# Editing a minibinder against a Cellvibrionaceae histidine kinase

A lone tyrosine, the only one in the target sequence, sits on a helical surface among hydrophobic, small polar and charged side chains. The target is a histidine kinase from Cellvibrionaceae, possibly just one domain of it, and the binder is a 65-residue minibinder.

Target sequence: MTSSVDAETLTMLKDVMEDDFDTLITTYVDDVVARIPRLKAALGSQNFEDLRHCAHSLKGSSSNLGALPLADLCMQVETLAKEMCVEGVEPLLTQIETEFHQVKAQLEAF

Starting binder: MSKEEIKQLFEILYKVFKTTDPDPSEWSPFNLLLARIAFRKLEKQGFTPEEIFDKVRELFKENAQ

Computed backbone of the complex, before any changes:
Amino acid sequence: MTSSVDAETLTMLKDVMEDDFDTLITTYVDDVVARIPRLKAALGSQNFEDLRHCAHSLKGSSSNLGALPLADLCMQVETLAKEMCVEGVEPLLTQIETEFHQVKAQLEAF
Amino acid sequence: MSKEEIKQLFEILYKVFKTTDPDPSEWSPFNLLLARIAFRKLEKQGFTPEEIFDKVRELFKENAQ
């Protein structure tokens, strides 16, 4: 059993960030919403540099939020992009969308 | 602010610097905001920017292979 967002990380962030916590969460969610279409566009045009950069950035923010399964999916996309490999990327982007939906739900319930 | 919370703020800055490019223009909005808030809270605790960066550099050395 693995939650989509590490509760210990979220509790720590809420405690130390105080009134800024809600803005941090909104900032994260809005960024992911904007990045998913960019990942799809980068794949569609086979722009591996954009694919890598976008995946790398999302991996970093997801990791620091505690969304570790999402960060892992982003790392897999980043690795394939570095290899200029198209195969397997589209299913990973679908998994990123599904995992983000779970992340968003857990952040809203927190 | 407790000693543990101060330690957590330094660890947050360390993790942001560890997971992002050196050029802040390429950082995610989340990581930029996270670093900005952590840095400002540490300044309110009396740390100078130099002391904050020195501590972050120390964390990098402690975790180097």
């Amino acid at each position: 059993m693995t939650s989509s967002v590490d509760a210990e990380t979220l509790t720590m962030l809420k405690d130390v960030m105080e009134d800024d916590f809600d803005t941090l969460i909104t900032t994260y969610v809005d960024d992911v919403v904007a990045r998913i279409p960019r990942l799809k566009a980068a794949l569609g045009s086979q722009n591996f540099e954009d694919l890598r950069h976008c995946a790398h950035s999302l991996k970093g923010s997801s990791s620091n939020l505690g969304a570790l399964p999402l960060a892992d999916l982003c790392m897999q996309v980043e690795t394939l992009a570095k290899e200029m490999c198209v195969e397997g990327v589209e299913p990973l982007l679908t998994q990123i969308e599904t995992e983000f939906h779970q992340v968003k739900a857990q952040l809203e319930a927190f | 602010m407790s000693k543990e919370e101060i330690k957590q703020l330094f660890e947050i800055l360390y993790k942001v610097f560890k997971t992002t490019d050196p050029d802040p223009s390429e950082w995610s909005p989340f990581n930029l905001l996270l670093a900005r808030i952590a840095f400002r809270k540490l300044e309110k605790q009396g740390f100078t920017p130099e002391e904050i960066f020195d501590k972050v550099r120390e964390l990098f050395k402690e975790n180097a292979q």

At the start, the binder's first helix lies against target Met12, Val16 and Met17, while its second covers target Leu24, Tyr28 and their neighbours. A loop joins these helices. Every structure and outcome here comes from computed models of the complex, with nothing measured. Each mutant is compared with the baseline, the best design so far.

## Threonine at 15

With threonine in place of Lys15, the modelled interface deteriorates. Either side chain, on the first helix, only grazes target Asn64, so the contacts do not explain the loss.

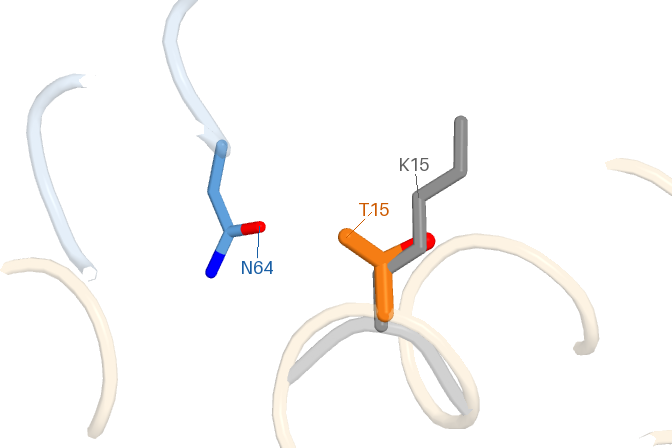
Threonine in place of Lys15 near target Asn64, with the old side chain gray, the new one orange and the target blue. Each close-up shows one of several predicted models, with close polar atoms joined by dashes; the discussion ignores those that don't recur across predictions.

## Alanines at 29 and 31, aspartate at 41

Alanine in place of both Pro29 and Asn31, with aspartate in place of Lys41, comes out far behind in the prediction. In the baseline's second helix, Pro29 rests on target Asp31, Asn31 hydrogen-bonds to target Asn64, and Lys41 forms a salt bridge with target Glu18. The mutant cannot be placed reliably. Charge repulsion at position 41 is plausible, but no single edit can be blamed.

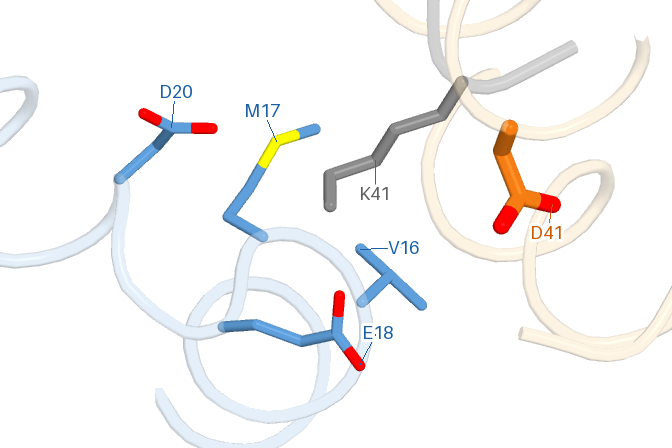
Aspartate in place of Lys41, laid onto the earlier pose beside target Val16, Met17, Glu18 and Asp20.

## Glutamine at 5, tyrosine at 26, valine at 30

This mutant has glutamine in place of Glu5, tyrosine in place of Glu26 and valine in place of Phe30. The modelled interface improves, and all three edits enter the baseline.

In the loop, Glu26 hardly reaches the target. Tyr26 lies against target Arg38, Asp50, His53 and Cys54, hydrogen-bonds to that aspartate, and makes backbone hydrogen bonds with target Arg35 and Ser57. On the first helix, Gln5 adds a hydrogen bond to target Asp15. The smaller Val30 gains target Thr27 but gives up target Ser61, Asn64 and Leu65. This comparison alone cannot divide the credit.

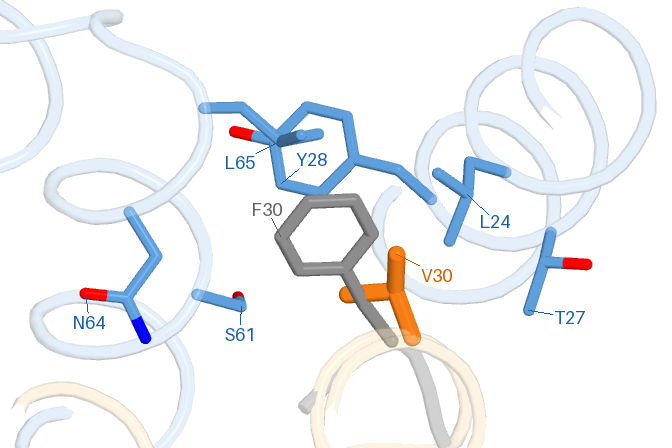
Valine in place of Phe30 among target Leu24, Thr27, Tyr28, Ser61, Asn64 and Leu65.

## Asparagine at 21

Asparagine in place of Asp21 comes out behind in the prediction. This loop residue keeps its hydrogen bond to target His53 but loses touch with target His56, and the backbone bond from Tyr26 to target Arg35 disappears. Since the side chains are similar in shape, the carboxylate may suit the histidines better than an amide does.

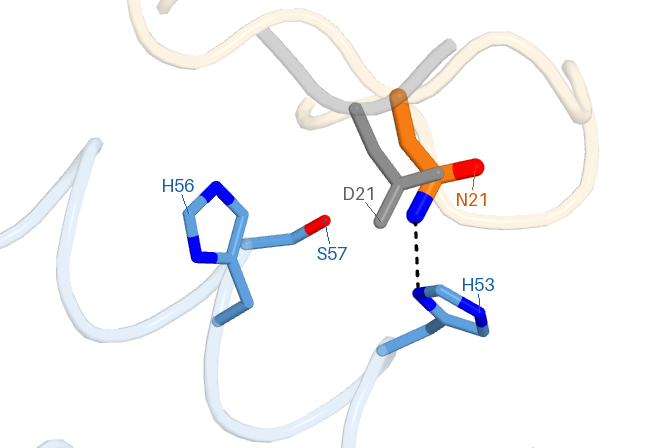
Asparagine in place of Asp21 beside target His53, His56 and Ser57.

## Proline at 26

The modelled interface deteriorates with proline in place of Tyr26. Proline makes no lasting contact, and a new salt bridge from binder Asp21 to target Arg52 does not compensate. Losing the aromatic ring probably matters, and proline may also constrain the loop.

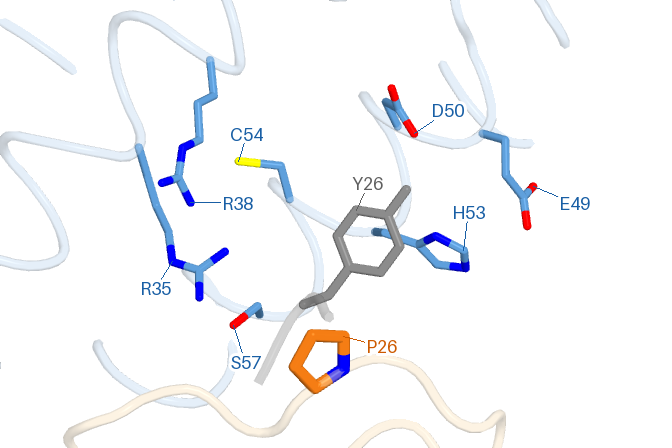
Proline in place of Tyr26 near target Arg38, Asp50, His53 and Cys54.

## Arginine at 26, phenylalanine at 33

Arginine in place of Tyr26, together with phenylalanine in place of Leu33, falls behind in the prediction. Of the tyrosine's partners, Arg26 keeps only target His53, and it brings a positive charge close to target Arg52. On the second helix, Phe33 adds contact with target Met17 and Asp20, though its own effect cannot be separated.

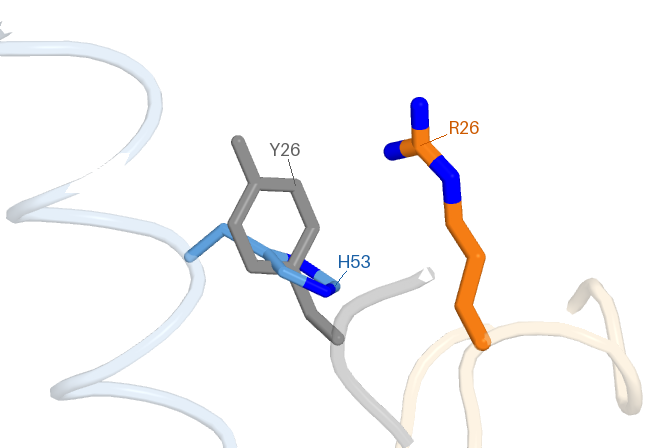
Arginine in place of Tyr26 beside target His53, with the old binder laid onto the new pose.

## Lysine at 26

Given lysine in place of Tyr26, the modelled interface deteriorates. Lysine finds no stable partner, and binder Asp21 lets go of target His53. A flexible, charged chain seems a poor substitute for a flat ring here.

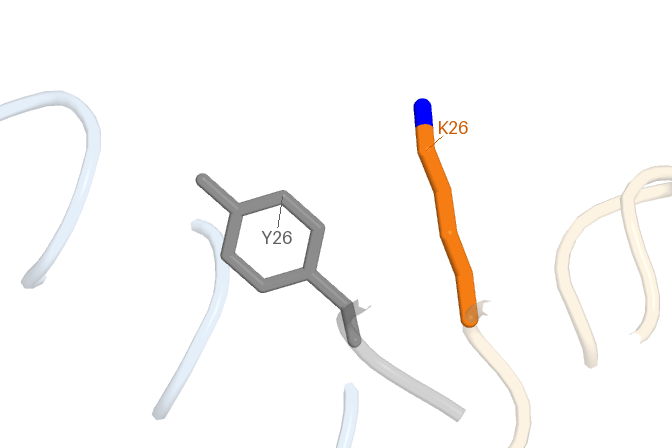
Lysine in place of Tyr26, with the old binder laid onto the new pose and no target residue within drawing range.

## Histidine at 26

Histidine in place of Tyr26 comes out behind in the prediction. It retains packing against target His53 and the backbone bond to target Ser57, but loses target Arg35, Arg38, Asp50 and Cys54. The smaller, more polar ring apparently fills too little of the site.

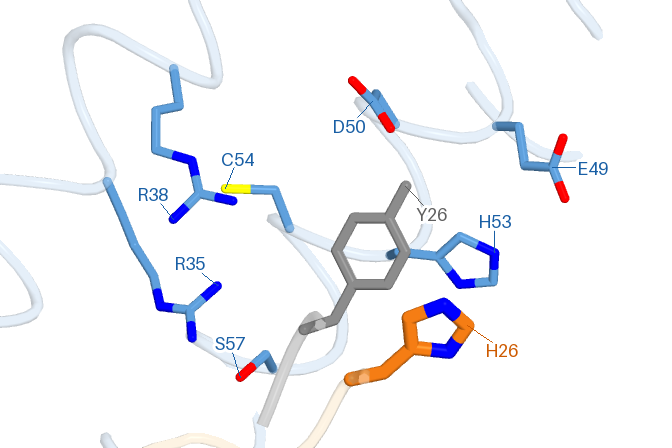
Histidine in place of Tyr26 near target Arg38, Asp50, His53 and Ser57.

## Phenylalanine at 30, leucine at 37

With phenylalanine in place of Val30 and leucine in place of Ile37, the modelled interface improves, and both second-helix edits are carried forward. The restored Phe30 again spans from target Leu24 and Tyr28 to target Ser61, Asn64 and Leu65. Leu37 keeps target Met17 and Asp20, though it misses target Leu24 in this model. Elsewhere, binder Ser28 gains a hydrogen bond to target Asp31, and binder Lys41 a salt bridge to target Asp20. The ring's reach is a likely contributor, but neither edit is tested alone.

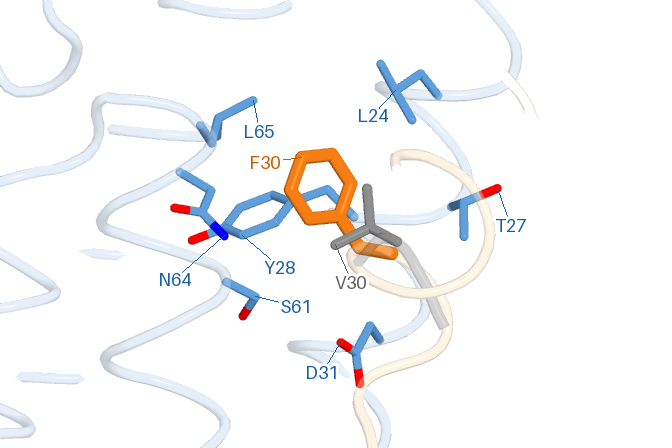
Phenylalanine in place of Val30 among target Leu24, Tyr28, Ser61, Asn64 and Leu65.

## Glutamine at 31

Glutamine in place of Asn31 comes out ahead in the prediction and joins the baseline. Both amides touch target Ser61 and hydrogen-bond to target Asn64. Meanwhile, binder Asp21 gains a hydrogen bond to target His56, and binder Phe30 loses contact with target Asn64. The extra methylene may let the binder settle differently, although the local contacts reveal no clear cause.

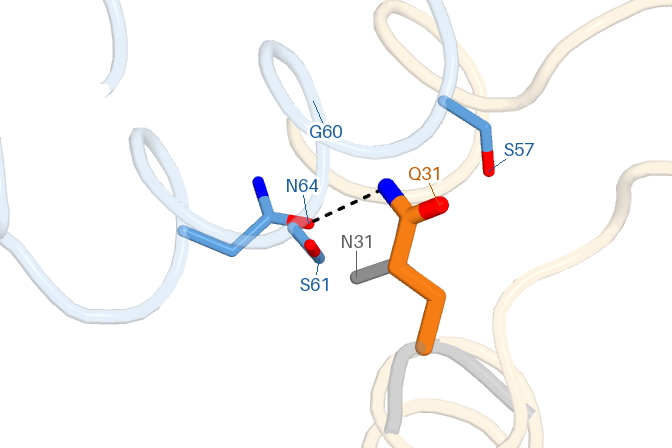
Glutamine in place of Asn31 beside target Ser57, Gly60, Ser61 and Asn64.

## Arginine at 30, glutamine at 34, phenylalanine at 37

Here the second helix carries arginine in place of Phe30, glutamine in place of Leu34 and phenylalanine in place of Leu37. The modelled interface deteriorates sharply. Arg30 hydrogen-bonds to target Ser61 but loses target Leu65, Gln34 stays against target Leu24, and Phe37 adds target Thr23. Binder Leu33 also parts from target Thr23 and Leu24. Burying charged and polar groups against a hydrophobic patch probably costs more than the new bonds repay.

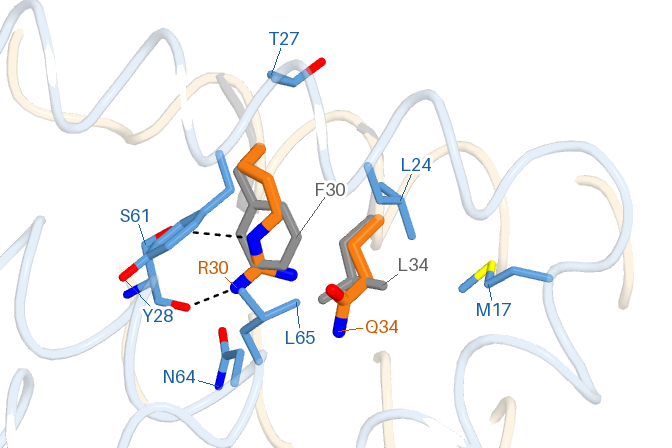
Arginine in place of Phe30 and glutamine in place of Leu34 near target Leu24, Tyr28, Ser61 and Leu65.

## Isoleucine at 19, arginine at 26

Isoleucine in place of Thr19 and arginine in place of Tyr26 leave the mutant far behind in the prediction. On the first helix, Ile19 still touches target Gly60 but has no hydroxyl to bond with target Asn64. Arg26 engages only target His53, while binder Asp21 loses its bonds to target His53 and His56. Both edits may contribute.

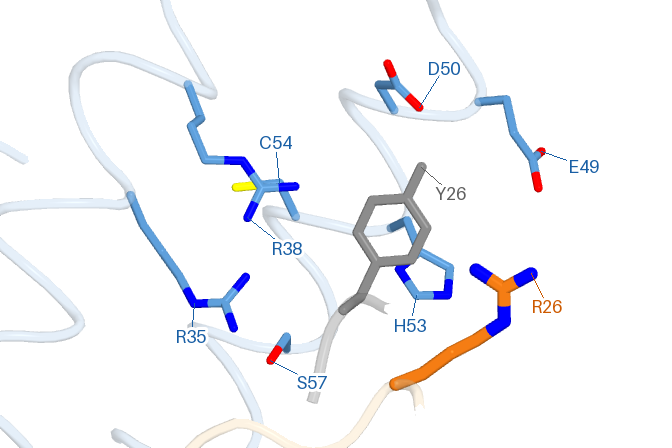
Arginine in place of Tyr26 near target Arg35, Arg38, Asp50 and His53.

## Lysine at 26, leucine at 31

The modelled interface deteriorates with lysine in place of Tyr26 and leucine in place of Gln31. Lys26 touches only target His53. Leu31 lies against target Gly60, Ser61 and Asn64, but cannot make the amide's hydrogen bond. Its share of the loss is uncertain, since lysine alone already fares worse in an earlier baseline.

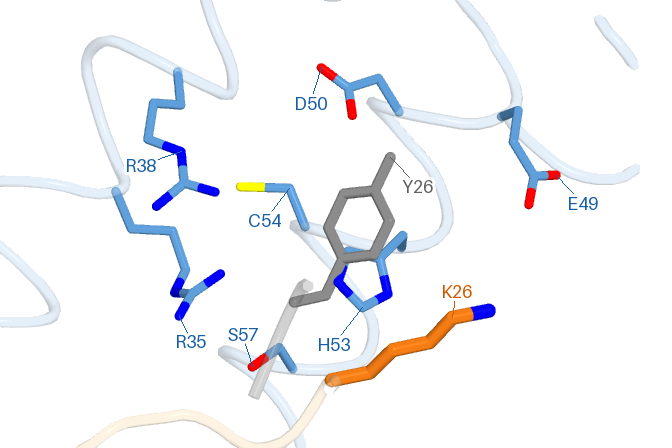
Lysine in place of Tyr26 near target Arg38, Asp50, His53 and Cys54.

## Phenylalanine at 8, tyrosine at 37

A mutant with phenylalanine in place of Gln8 and tyrosine in place of Leu37 comes out behind in the prediction. Tyr37 keeps the leucine's partners, while Phe8 spreads across target Thr9, Met12, Leu13 and Val16. Its first-helix neighbours lose ground: Ile12 leaves target Met12 and Leu13, and Gln5 loses its bond to target Asp15. The added bulk may simply displace existing contacts.

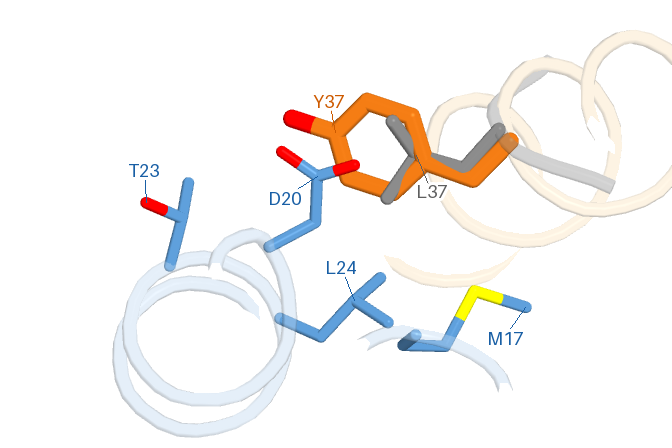
Tyrosine in place of Leu37 beside target Met17, Asp20, Thr23 and Leu24.

## Glutamine at 1, alanine at 25

Glutamine in place of Met1 and alanine in place of Ser25 leave the modelled interface essentially unchanged, so the baseline stands. At the chain's tip, Gln1 gains a hydrogen bond to the backbone of target Val16. Loop position 25 only brushes target Arg38 either way. Both positions appear peripheral.

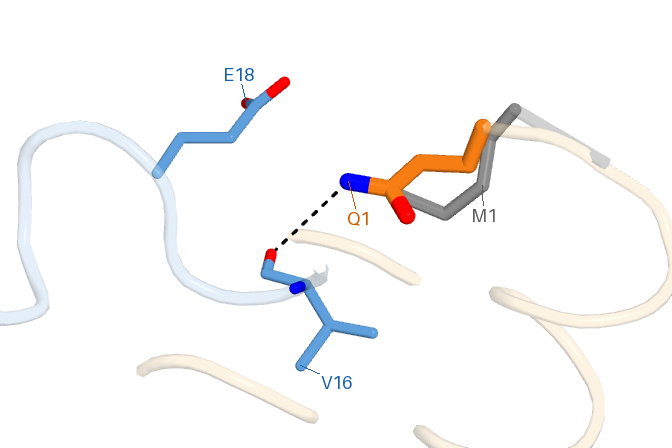
Glutamine in place of Met1 near target Val16 and Glu18.

## Phenylalanine at 26

Phenylalanine in place of Tyr26 comes out about level in the prediction, and tyrosine stays. The ring preserves the packing and backbone bonds, losing only the hydrogen bond to target Asp50. Read alongside the proline, lysine, arginine and histidine mutants, this suggests that the six-membered aromatic ring matters more than its hydroxyl.

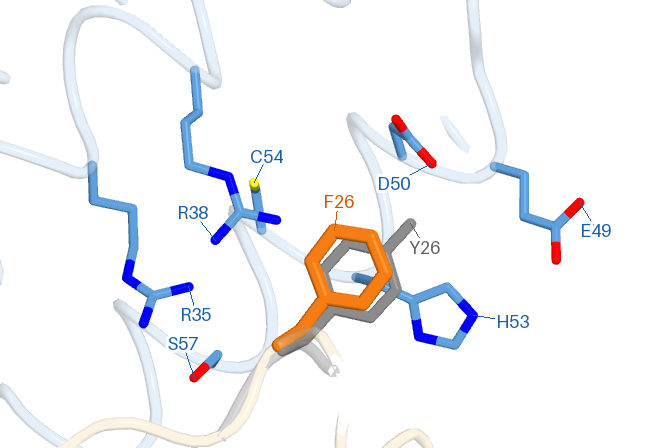
Phenylalanine in place of Tyr26 among target Arg35, Arg38, Asp50, His53, Cys54 and Ser57.

## Phenylalanine at 37

With phenylalanine in place of Leu37, the modelled interface holds about steady, and leucine remains. Both cover target Met17, Asp20 and Leu24. Binder Lys41 trades its salt bridge with target Glu18 for a bond to the backbone of target Met17. This tolerance points to Arg30, Gln34 or both as the trouble in the earlier mutant containing Phe37.

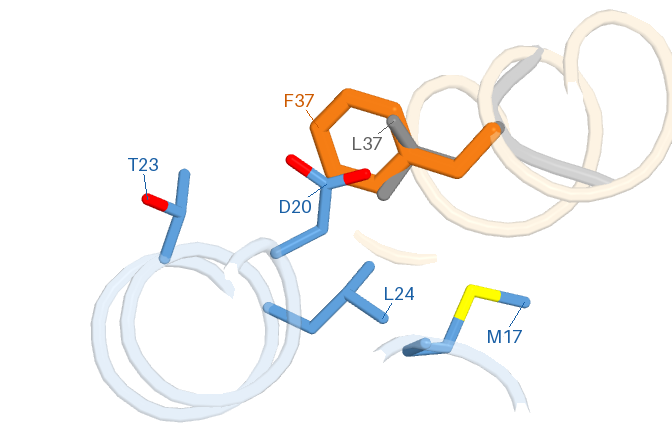
Phenylalanine in place of Leu37 beside target Met17, Asp20, Thr23 and Leu24.

## Alanine at 25, valine at 33, serine at 38

Alanine in place of Ser25, valine in place of Leu33 and serine in place of Ala38 finish roughly level in the prediction, and none is kept. The shorter Val33 retains target Thr27 but no longer reaches target Thr23 or Leu24. Positions 25 and 38 have little contact before or after. Some of the packing at position 33 therefore seems dispensable.

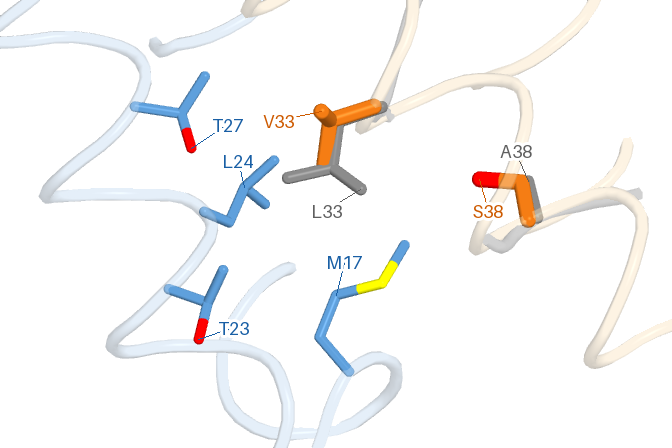
Valine in place of Leu33 and serine in place of Ala38 near target Met17, Thr23, Leu24 and Thr27.

## The resulting design

The best design comes out far ahead of the start in the prediction, and its interface is modelled with confidence. It carries glutamine in place of Glu5, tyrosine in place of Glu26, glutamine in place of Asn31 and leucine in place of Ile37, with the original Phe30 restored.

Final binder: MSKEQIKQLFEILYKVFKTTDPDPSYWSPFQLLLARLAFRKLEKQGFTPEEIFDKVRELFKENAQ

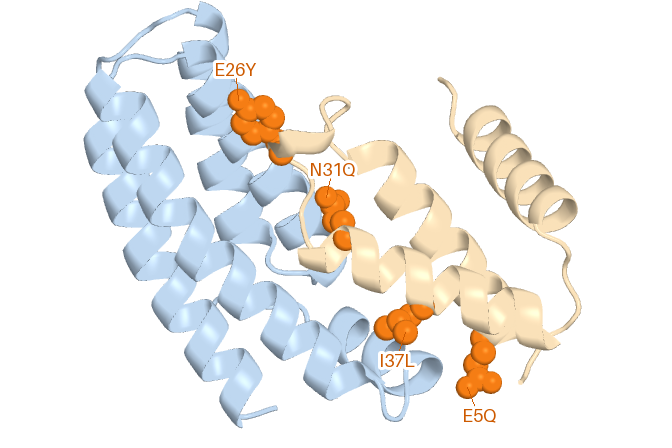
The final complex, with the target pale blue, the binder pale orange and side chains that differ from the start as orange spheres.

## What this target wants from a binder

In the binder's loop, the predictions favor tyrosine or phenylalanine at 26, against target Arg38, Asp50, His53 and Cys54, and aspartate at 21, beside target His53 and His56. On the second helix they favor glutamine at 31, bonded to target Asn64, and accept leucine or phenylalanine at 37.

Combined edits give less direct support for phenylalanine at 30 and leucine at 34 over target Leu24, threonine at 19 beside target Asn64, and lysine at 41 near target Glu18 and Asp20. Binder positions 1, 25, 33 and 38 tolerate the edits tried.

The predictions disfavor proline, histidine or a long charged side chain at 26, asparagine at 21 and, for unclear reasons, threonine at 15. More tentatively, they argue against charged or polar groups at 30 and 34, an acid at 41, and pairing phenylalanine at 8 with tyrosine at 37.